# Designing a minibinder for BioD

The target is ATP-dependent dethiobiotin synthetase BioD.

Target sequence: MAGMILLGTEPKVGKTYISILLVQELKRLGCTPGYYKFAATGVRNLEQSEAALVSDACALDQELNEMIPYHYTVSEPVHLAARREQRFIKERVITERYAWNCATHNQMVVEGVGEIVSPLIMENNQVLFQEDLIFKLQLKIFLVIRMSASALSQSVLAVNYLKSISKSPAGIILNAYNDRNYAHRDSLDLIERCTQTPVIATVQKHQRRLSCRADLLSIINAPETGGFDSEA

Starting binder sequence: NSSSKDKKGLDGPAFQLAKERWDALASQLREAREELARAGGDDPEIEARIAALLSQLAELRKYTKKNFKPATDDD

Folding the sequences together gives this model.
């Protein structure tokens, strides 16, 4: 019943690969996970999309059009690709297809489109941002950060933005993390302290499984917190 | 163009009932699996209940796929 969305702070942060590892982990934990992404751009067909990669790697029982309701050939941000192809996202299609998946899967992993702030429709008479769907579908946010010199700043800025719209992330996943690198370990500690958000998992380069730092099911199944005091 | 199967949309009471049934069965399955783990992983009554829940979930998934269709982008 719980749904989550992976948001990233930059292109190529590794959201698709993290989605695969997360779906695989949920299967190992006895869940029946499904994959979803609101739109894909720069693909000729769904067989060349993220859905095909996730479906093959995770042996999912979904049809590709159940995973991605909208795809565009143009390699542009979603709102612009939709404008160029003159085929606009209908919110009802996204929400109904998500609801259908929720009736056949007990955990939904949504891969975010674009970055933290991602317009889906930007027309004279209609504006829709990804965050509007995150609220409507009640998705928990997990933030994917690639380890780099800018990881702390990216984490702080992303978390502060999400807090400013009353949608604090439930956790952070660090990609390209090297647990033998002291600077990476220091950055992880700084990120947790500066964002007040737990780093729930790390992934090293070429790693085929999440290195979980927290009970994943407890985080996913926790009630939506609205200013709840988290005391030890 | 017109479907003779008469699949229903998702905004009616029949789909809502199917979704509620699914959520209830999935919750019971999670609880039974936790109960089995507490019992040491070897309890024939709990194992039978898990098998029955999995069978009911499979039947409900078939029913849902057969009888409902989400909105499409076809204009």
């Amino acid at each position: 019943m719980a749904g989550m969305i992976l948001l990233g702070t930059e292109p190529k942060v590794g959201k698709t690969y993290i989605s695969i590892l997360l779906v695989q982990e949920l299967k190992r934990l006895g869940c029946t996970p499904g994959y979803y992404k609101f739109a894909a751009t720069g693909v000729r067909n769904l067989e060349q999309s993220e859905a095909a990669l996730v479906s093959d790697a995770c042996a999912l029982d979904q049809e590709l059009n159940e995973m991605i309701p909208y795809h565009y050939t143009v390699s542009e941000p979603v709102h612009l690709a939709a404008r160029r192809e003159q085929r606009f996202i209908k919110e009802r299609v996204i929400t109904e297809r998500y609801a259908w998946n929720c009736a056949t899967h007990n955990q939904m992993v949504v891969e975010g489109v674009g970055e933290i702030v991602s317009p889906l429709i930007m027309e004279n008479n209609q504006v829709l941002f990804q965050e509007d769907l995150i609220f409507k579908l009640q998705l928990k946010i997990f933030l994917v950060i690639r380890m780099s010199a800018s990881a702390l700043s990216q984490s702080v800025l992303a978390v502060n933005y999400l807090k400013s719209i009353s949608k604090s992330p439930a956790g952070i996943i660090l990609n390209a993390y090297n647990d033998r690198n002291y600077a990476h370990r220091d950055s992880l500690d700084l990120i947790e302290r500066c964002t007040q958000t737990p780093v729930i998992a790390t992934v090293q380069k070429h790693q085929r499984r999440l290195s979980c730092r927290a009970d994943l099911l407890s985080i996913i199944n926790a009630p939506e917190t609205g200013g709840f005091d988290s005391e030890a | 163009n017109s479907s003779s199967k008469d699949k229903k949309g998702l905004d009616g009471p029949a789909f809502q009932l199917a979704k509620e049934r699914w959520d209830a069965l999935a919750s019971q399955l999670r609880e039974a699996r936790e109960e089995l783990a507490r019992a040491g992983g070897d309890d024939p009554e709990i194992e039978a209940r898990i098998a029955a829940l999995l069978s009911q979930l499979a039947e409900l998934r078939k029913y849902t796929k057969k009888n409902f269709k989400p909105a499409t982008d076809d204009d």

All structures and outcomes here are computed predictions, and none has been tested experimentally.

## D23→Q

True or false: the D23→Q variant is predicted to bind less tightly than the starting design? False; predicted binding is far tighter, and this becomes the baseline.

In the binder's first helix, D23 only grazes target M1 and C102. Glutamine rests against target M1 and N106 and hydrogen-bonds to the backbone of C102 and H105, probably because its amide reaches farther and, unlike a carboxylate, can donate hydrogen bonds. Binder F15, W22 and A26 also gain packing, while A71 loses a hydrogen bond to target R97.

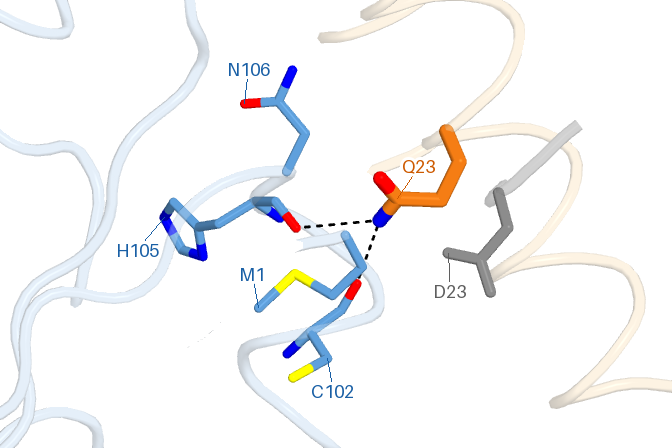
D23→Q, with the old side chain in gray, the new in orange, and target M1, C102, H105 and N106 in blue. The close-ups each come from a single predicted structure, whose polar contacts are dashed; a bond that most other predictions lack is treated as absent in the text.

## W22→Y + R61→K

Is predicted binding lost with W22→Y + R61→K? No, it improves, and both changes are kept.

Tyrosine retains tryptophan's hydrogen bonds and its packing against target A103, T104 and H105, but no longer packs against T32. In the binder's second helix, K61 forms a salt bridge with target D61, which R61 merely touches in the baseline. That pairing may help, but neither change is tested alone.

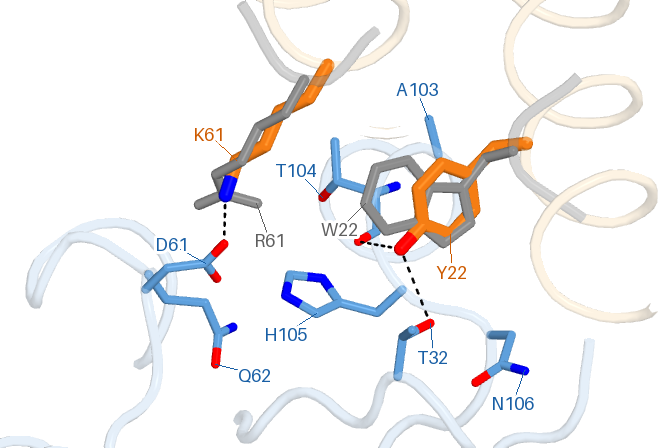
W22→Y + R61→K beside target T32, D61, A103, T104 and H105.

## K19→A + Y22→W

How is predicted binding affected by K19→A + Y22→W? Hardly at all, so the baseline stays.

In the first helix, alanine keeps lysine's contact with target A103 but misses C102. Tryptophan covers the same patch as tyrosine without the hydrogen bond to target T32, and binder Q23 gains one to the backbone of target M1. These differences may be minor or may cancel.

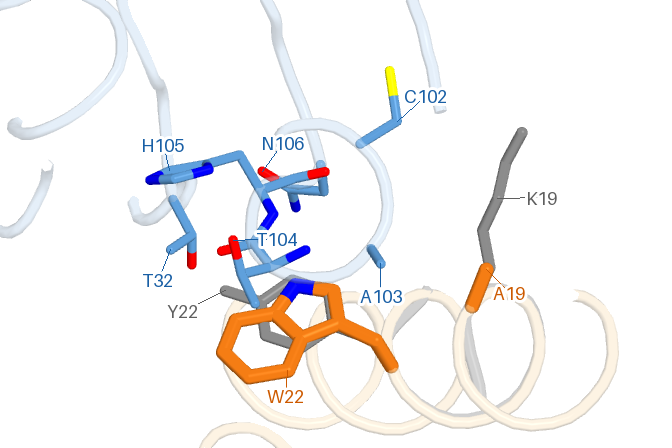
K19→A + Y22→W near target T32, C102, A103, T104 and H105.

## K19→Q + F68→H + P70→S + A71→G

Does K19→Q + F68→H + P70→S + A71→G favour or disfavour predicted binding? It strongly disfavours it and is dropped.

The variant cannot be placed reliably on the target. In the baseline's C-terminal loop, P70 lies against target E96, R97 and W100, and binder A71 against target R92, V93 and E96. Serine and glycine plausibly loosen this loop and remove nonpolar surface, though the other changes may contribute.

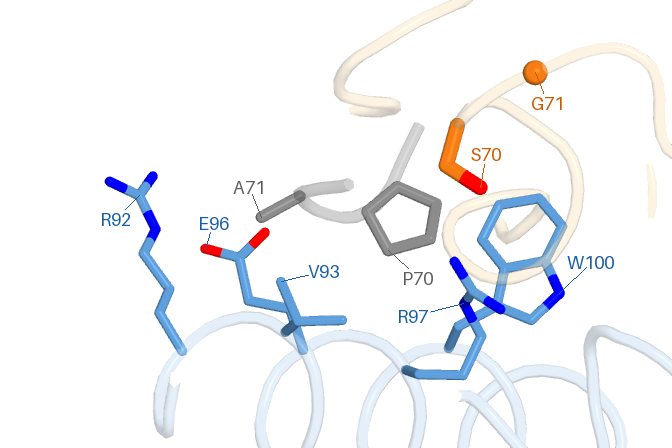
P70→S + A71→G overlaid on the baseline pose, with target R92, V93, E96, R97 and W100.

## F68→R + A71→M

Is the F68→R + A71→M variant expected to bind more tightly or more loosely than the baseline? Far more loosely, and it is set aside.

No dependable bound arrangement emerges. In the baseline, F68 only brushes target W100, whereas binder A71 sits close enough for its backbone to hydrogen-bond with target E96. Methionine may be too bulky there, but an effect of the arginine cannot be excluded.

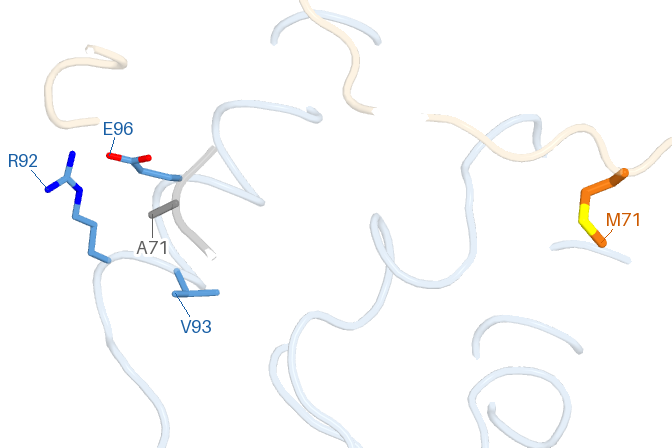
A71→M overlaid on the baseline pose, with target R92, V93 and E96.

## D11→N

Up, down or flat: predicted binding after D11→N? Flat, so the baseline keeps D11.

In the binder's N-terminal loop, aspartate forms a salt bridge with target R92 but also lies near the negative E96. Asparagine gives up the bridge and only skims E96. Removing an attraction and a repulsion together may leave little net effect.

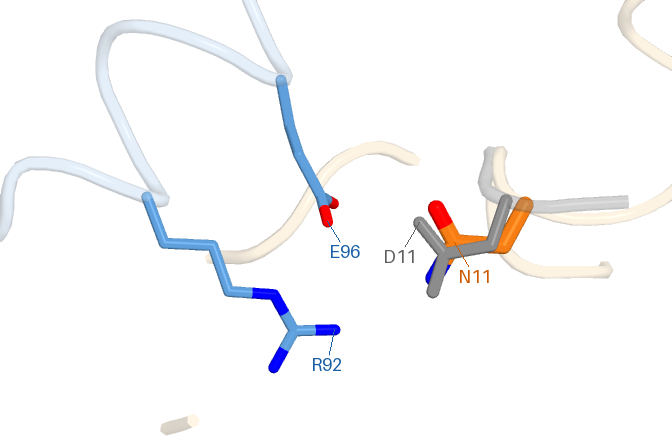
D11→N beside target R92 and E96.

## Y22→N + F68→H + K69→M + A71→D

True or false: Y22→N + F68→H + K69→M + A71→D weakens predicted binding? True, by a large margin, and none of it is kept.

The variant's position on the target is uncertain. It removes the ring covering target A103, T104 and H105, and puts a negative charge where binder A71 meets target E96. Either could hurt. Binder F68 and K69 have little or no contact to lose, but the effects cannot be separated.

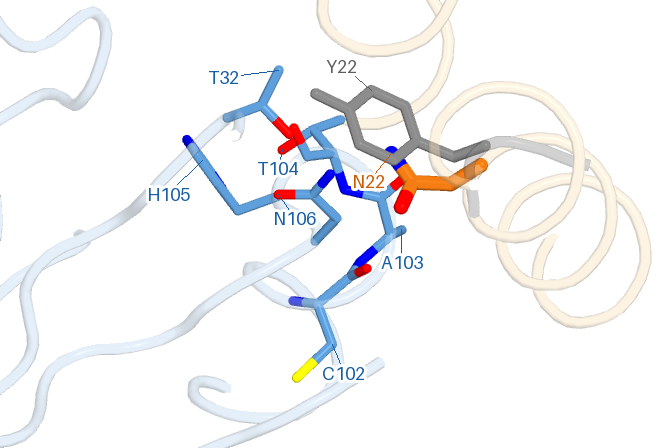
Y22→N with target T32, A103, T104 and H105.

## L10→V + Y22→W + R38→K + K66→D

Does predicted binding decline with L10→V + Y22→W + R38→K + K66→D? No, it strengthens, and the whole set enters the baseline.

In the N-terminal loop, valine keeps leucine's contact with target E96 but not W100. Tryptophan packs where tyrosine does, without its hydrogen bonds. Binder positions 38 and 66, in the first and second helices, make no lasting target contact before or after. The contacts do not explain the gain.

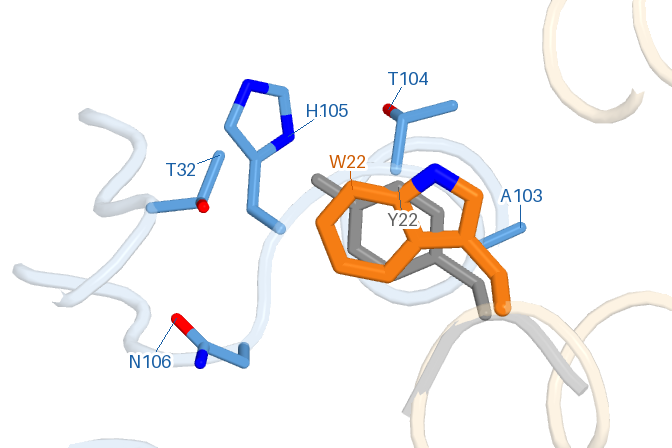
Y22→W with target T32, A103, T104 and H105.

## R33→V

How does R33→V affect modelled binding? Negatively, so R33 stays.

This first-helix arginine touches target G30 and hydrogen-bonds to its backbone. Valine still touches it but has no side-chain donor, which probably accounts for the decline. Elsewhere, binder T64 loses contact with target W100, and binder W22 gains a hydrogen bond to target T32.

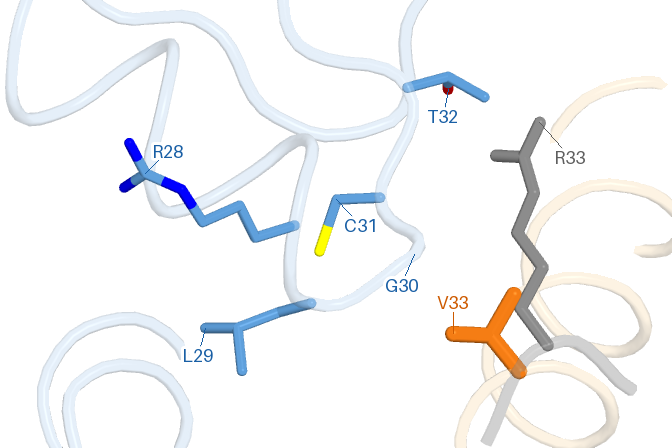
R33→V beside target L29, G30, C31 and T32.

## K19→A + T64→I

Does K19→A + T64→I favour or disfavour computed binding? It does neither, and the baseline is unchanged.

Alanine again gives up target C102 while holding A103. In the second helix, isoleucine lies against target W100 just as threonine does, so its extra nonpolar surface finds no new partner here.

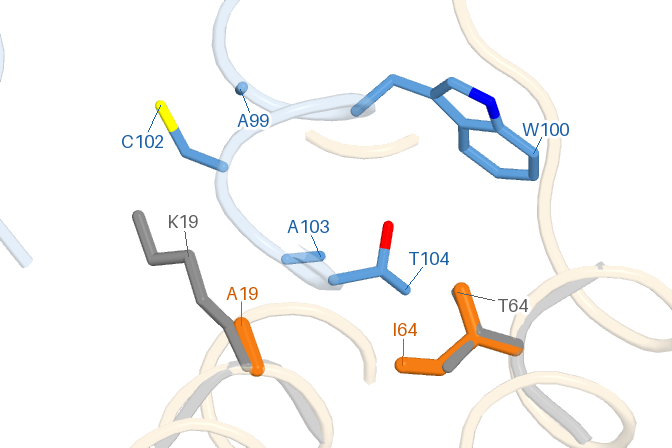
K19→A + T64→I near target W100, C102 and A103.

## V10→K + R33→T + T64→I + K65→I

Would you expect V10→K + R33→T + T64→I + K65→I to bind more tightly or more loosely? Far more loosely is the prediction, and the variant is discarded.

It has no reliably modelled complex. In the baseline, second-helix K65 lies along target W100 and forms a salt bridge with E66, which isoleucine cannot do. Losing that bridge along with binder R33's hydrogen bond is a plausible cause, though no single change is isolated.

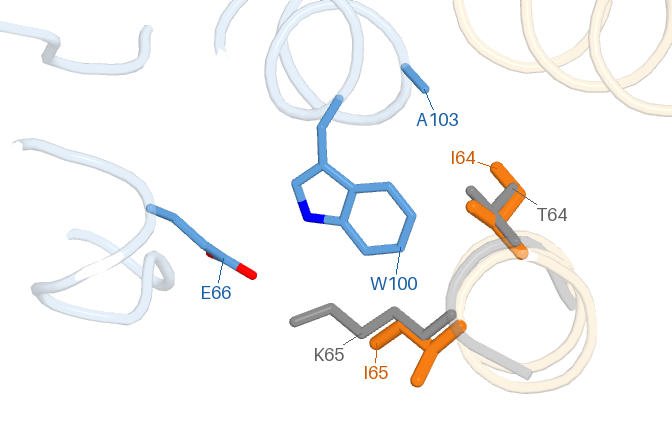
T64→I + K65→I overlaid on the baseline pose, with target E66, W100 and A103.

## S3→P + R33→V

Up, down or flat: modelled binding after S3→P + R33→V? Down, and neither change is kept.

Binder position 3, in the N-terminal loop, has no stable target contact as serine or proline. Valine again lacks the hydrogen bond to target G30, and binder R30 loses contact with target L217. The decline resembles that of R33→V alone, making it the likely cause.

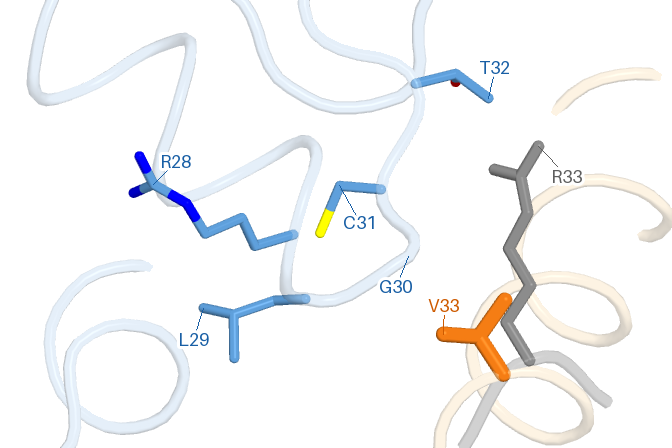
R33→V with the target stretch from R28 to T32.

## A26→E

True or false: the A26→E variant is predicted to bind less tightly than the baseline? True, far less tightly, so alanine stays.

In the first helix, A26 sits against target N106. Glutamate adds a hydrogen bond to N106, but binder Q23 loses its bonds to the backbone of target C102 and H105, and binder K19 parts from C102. The larger, charged side chain seems to disturb neighbouring contacts worth more than the one it adds.

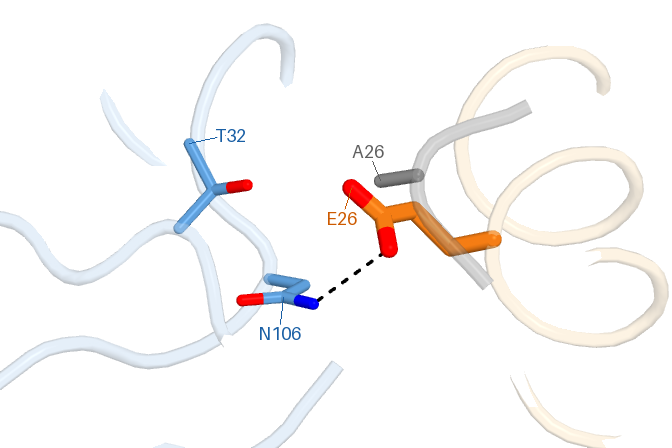
A26→E beside target T32 and N106.

## R30→A

Is predicted binding lost with R30→A? Yes, it declines sharply, and the change is dropped.

Binder R30, in the first helix, stretches across target G30, C31 and L217, whereas alanine scarcely reaches G30. Binder Q23 and R33 also lose their hydrogen bonds to the target backbone, suggesting that the long arginine helps seat this whole stretch of helix.

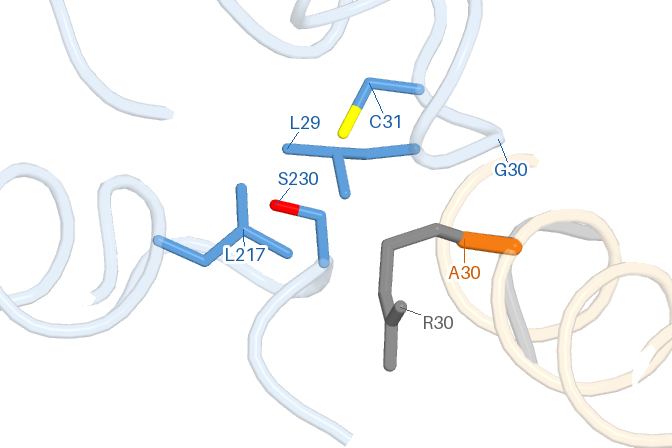
R30→A with target G30, C31 and L217.

## W22→T

What does W22→T do to predicted binding? It weakens it greatly, so the baseline keeps W22.

Threonine still touches target A103 and T104 and adds a hydrogen bond to the A103 backbone, but loses H105. Tryptophan and tyrosine both reach that histidine, so broad aromatic coverage appears to matter more here than an extra hydrogen bond.

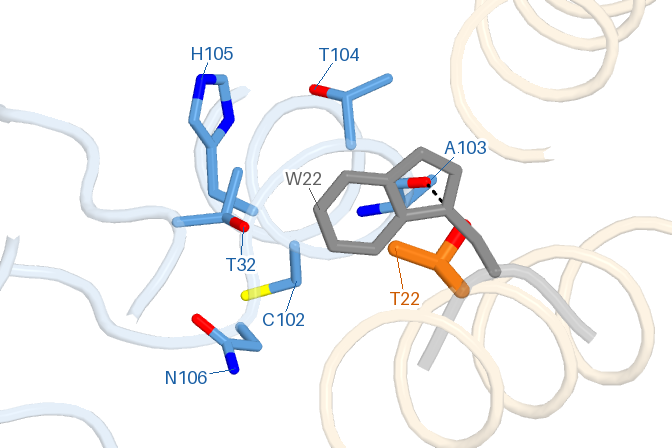
W22→T beside target A103, T104 and H105.

## R33→V + T64→I

Does R33→V + T64→I help or hinder modelled binding? It hinders it severely and is not carried forward.

Valine forfeits the hydrogen bond to target G30. Isoleucine keeps target W100 and adds A103, while binder A71 loses target V93. The drop exceeds that of R33→V alone, although T64→I is tolerated alongside K19→A. The changes may interact, but the contacts do not clearly explain the size of the loss.

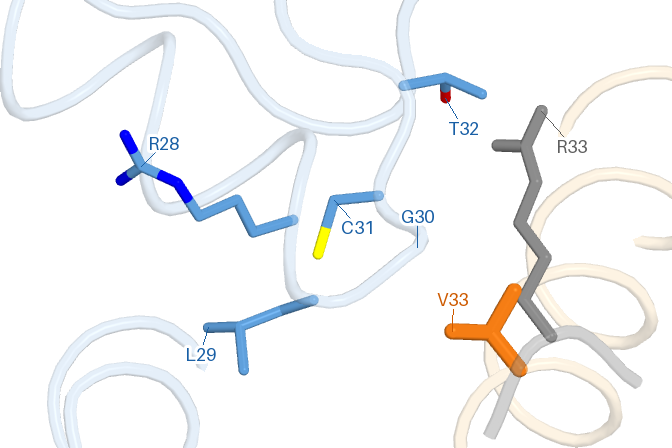
R33→V near target L29, G30 and C31.

## S4→E + K19→A

Is the S4→E + K19→A variant predicted to hold the target more tightly or more loosely? Neither; it fares about the same, and the baseline stands.

Binder position 4, in the N-terminal loop, forms no persistent contact with either side chain. Alanine at 19 once more retains target A103 and loses C102, which suggests that lysine's extra reach is dispensable.

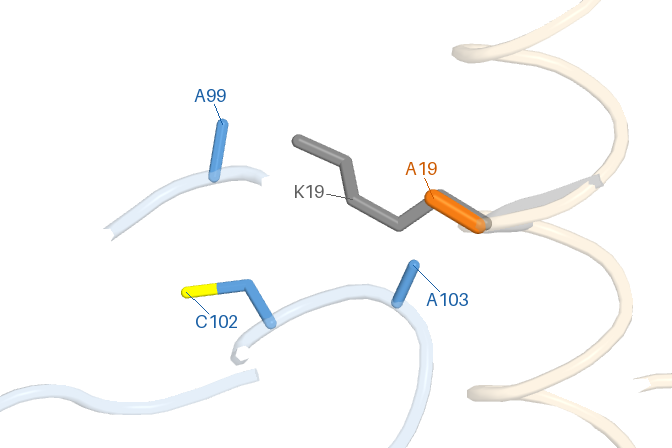
K19→A with target A99, C102 and A103.

## R33→F

Up, down or flat: computed binding after R33→F? Down, so arginine is retained.

Phenylalanine touches target L29 as well as G30, and binder W22 gains a hydrogen bond to target T32. Like valine, however, the ring cannot donate a hydrogen bond to the target's G30 backbone, and added packing apparently does not compensate.

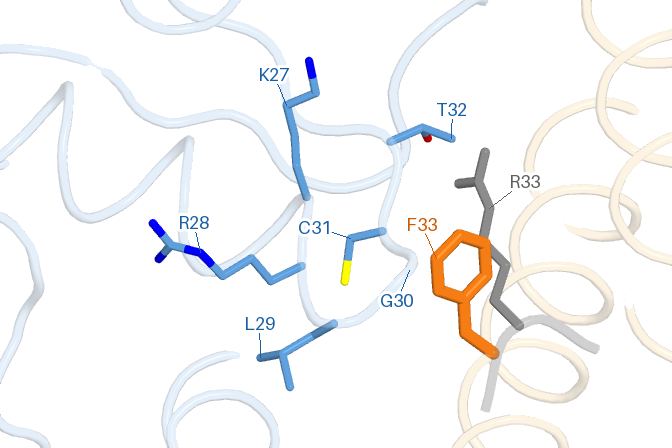
R33→F beside target L29, G30 and T32.

## What BioD wants from a binder

The best design overall comes from the L10→V + Y22→W + R38→K + K66→D variant and is predicted to bind far better than the start. With position 22 back to tryptophan, its net changes are L10→V + D23→Q + R38→K + R61→K + K66→D.

Final binder sequence: NSSSKDKKGVDGPAFQLAKERWQALASQLREAREELAKAGGDDPEIEARIAALLSQLAELKKYTKDNFKPATDDD

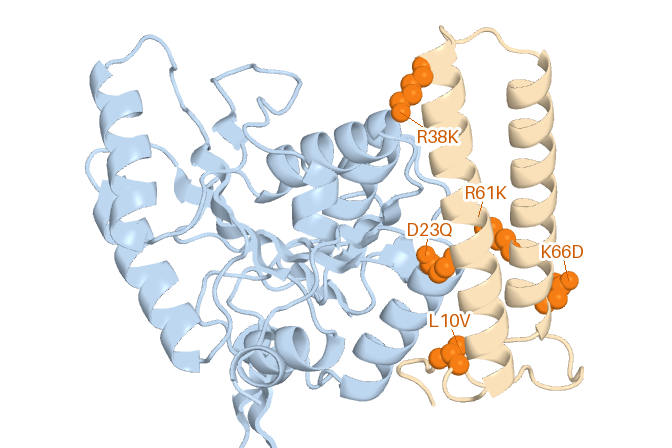
The final complex, with the target in pale blue, the binder in pale orange, and side chains that differ from the start as orange spheres.

Along the binder's first helix, the predictions favour an aromatic ring at 22 over target A103, T104 and H105, and glutamine at 23 to bond with the target backbone. They also favour a small residue at 26, arginine at 30 for long-reaching packing, and arginine at 33 for its hydrogen bond to target G30. Binder position 19 accepts lysine or alanine.

In the second helix, the favoured design pairs K61 and K65 with target D61 and E66, respectively. Binder F15, T64, K65 and P70 surround target W100, and the binder's small A71 fits against target R92, V93 and E96. Support for these positions is less direct, since none is changed alone.

The predictions argue against a small polar residue at binder position 22, an acidic one at 23 or 26, alanine at 30 and hydrophobic replacements at 33. More tentatively, they discourage disturbing binder K65, P70 and A71. A new hydrogen bond is no assurance of improvement when it costs existing contacts.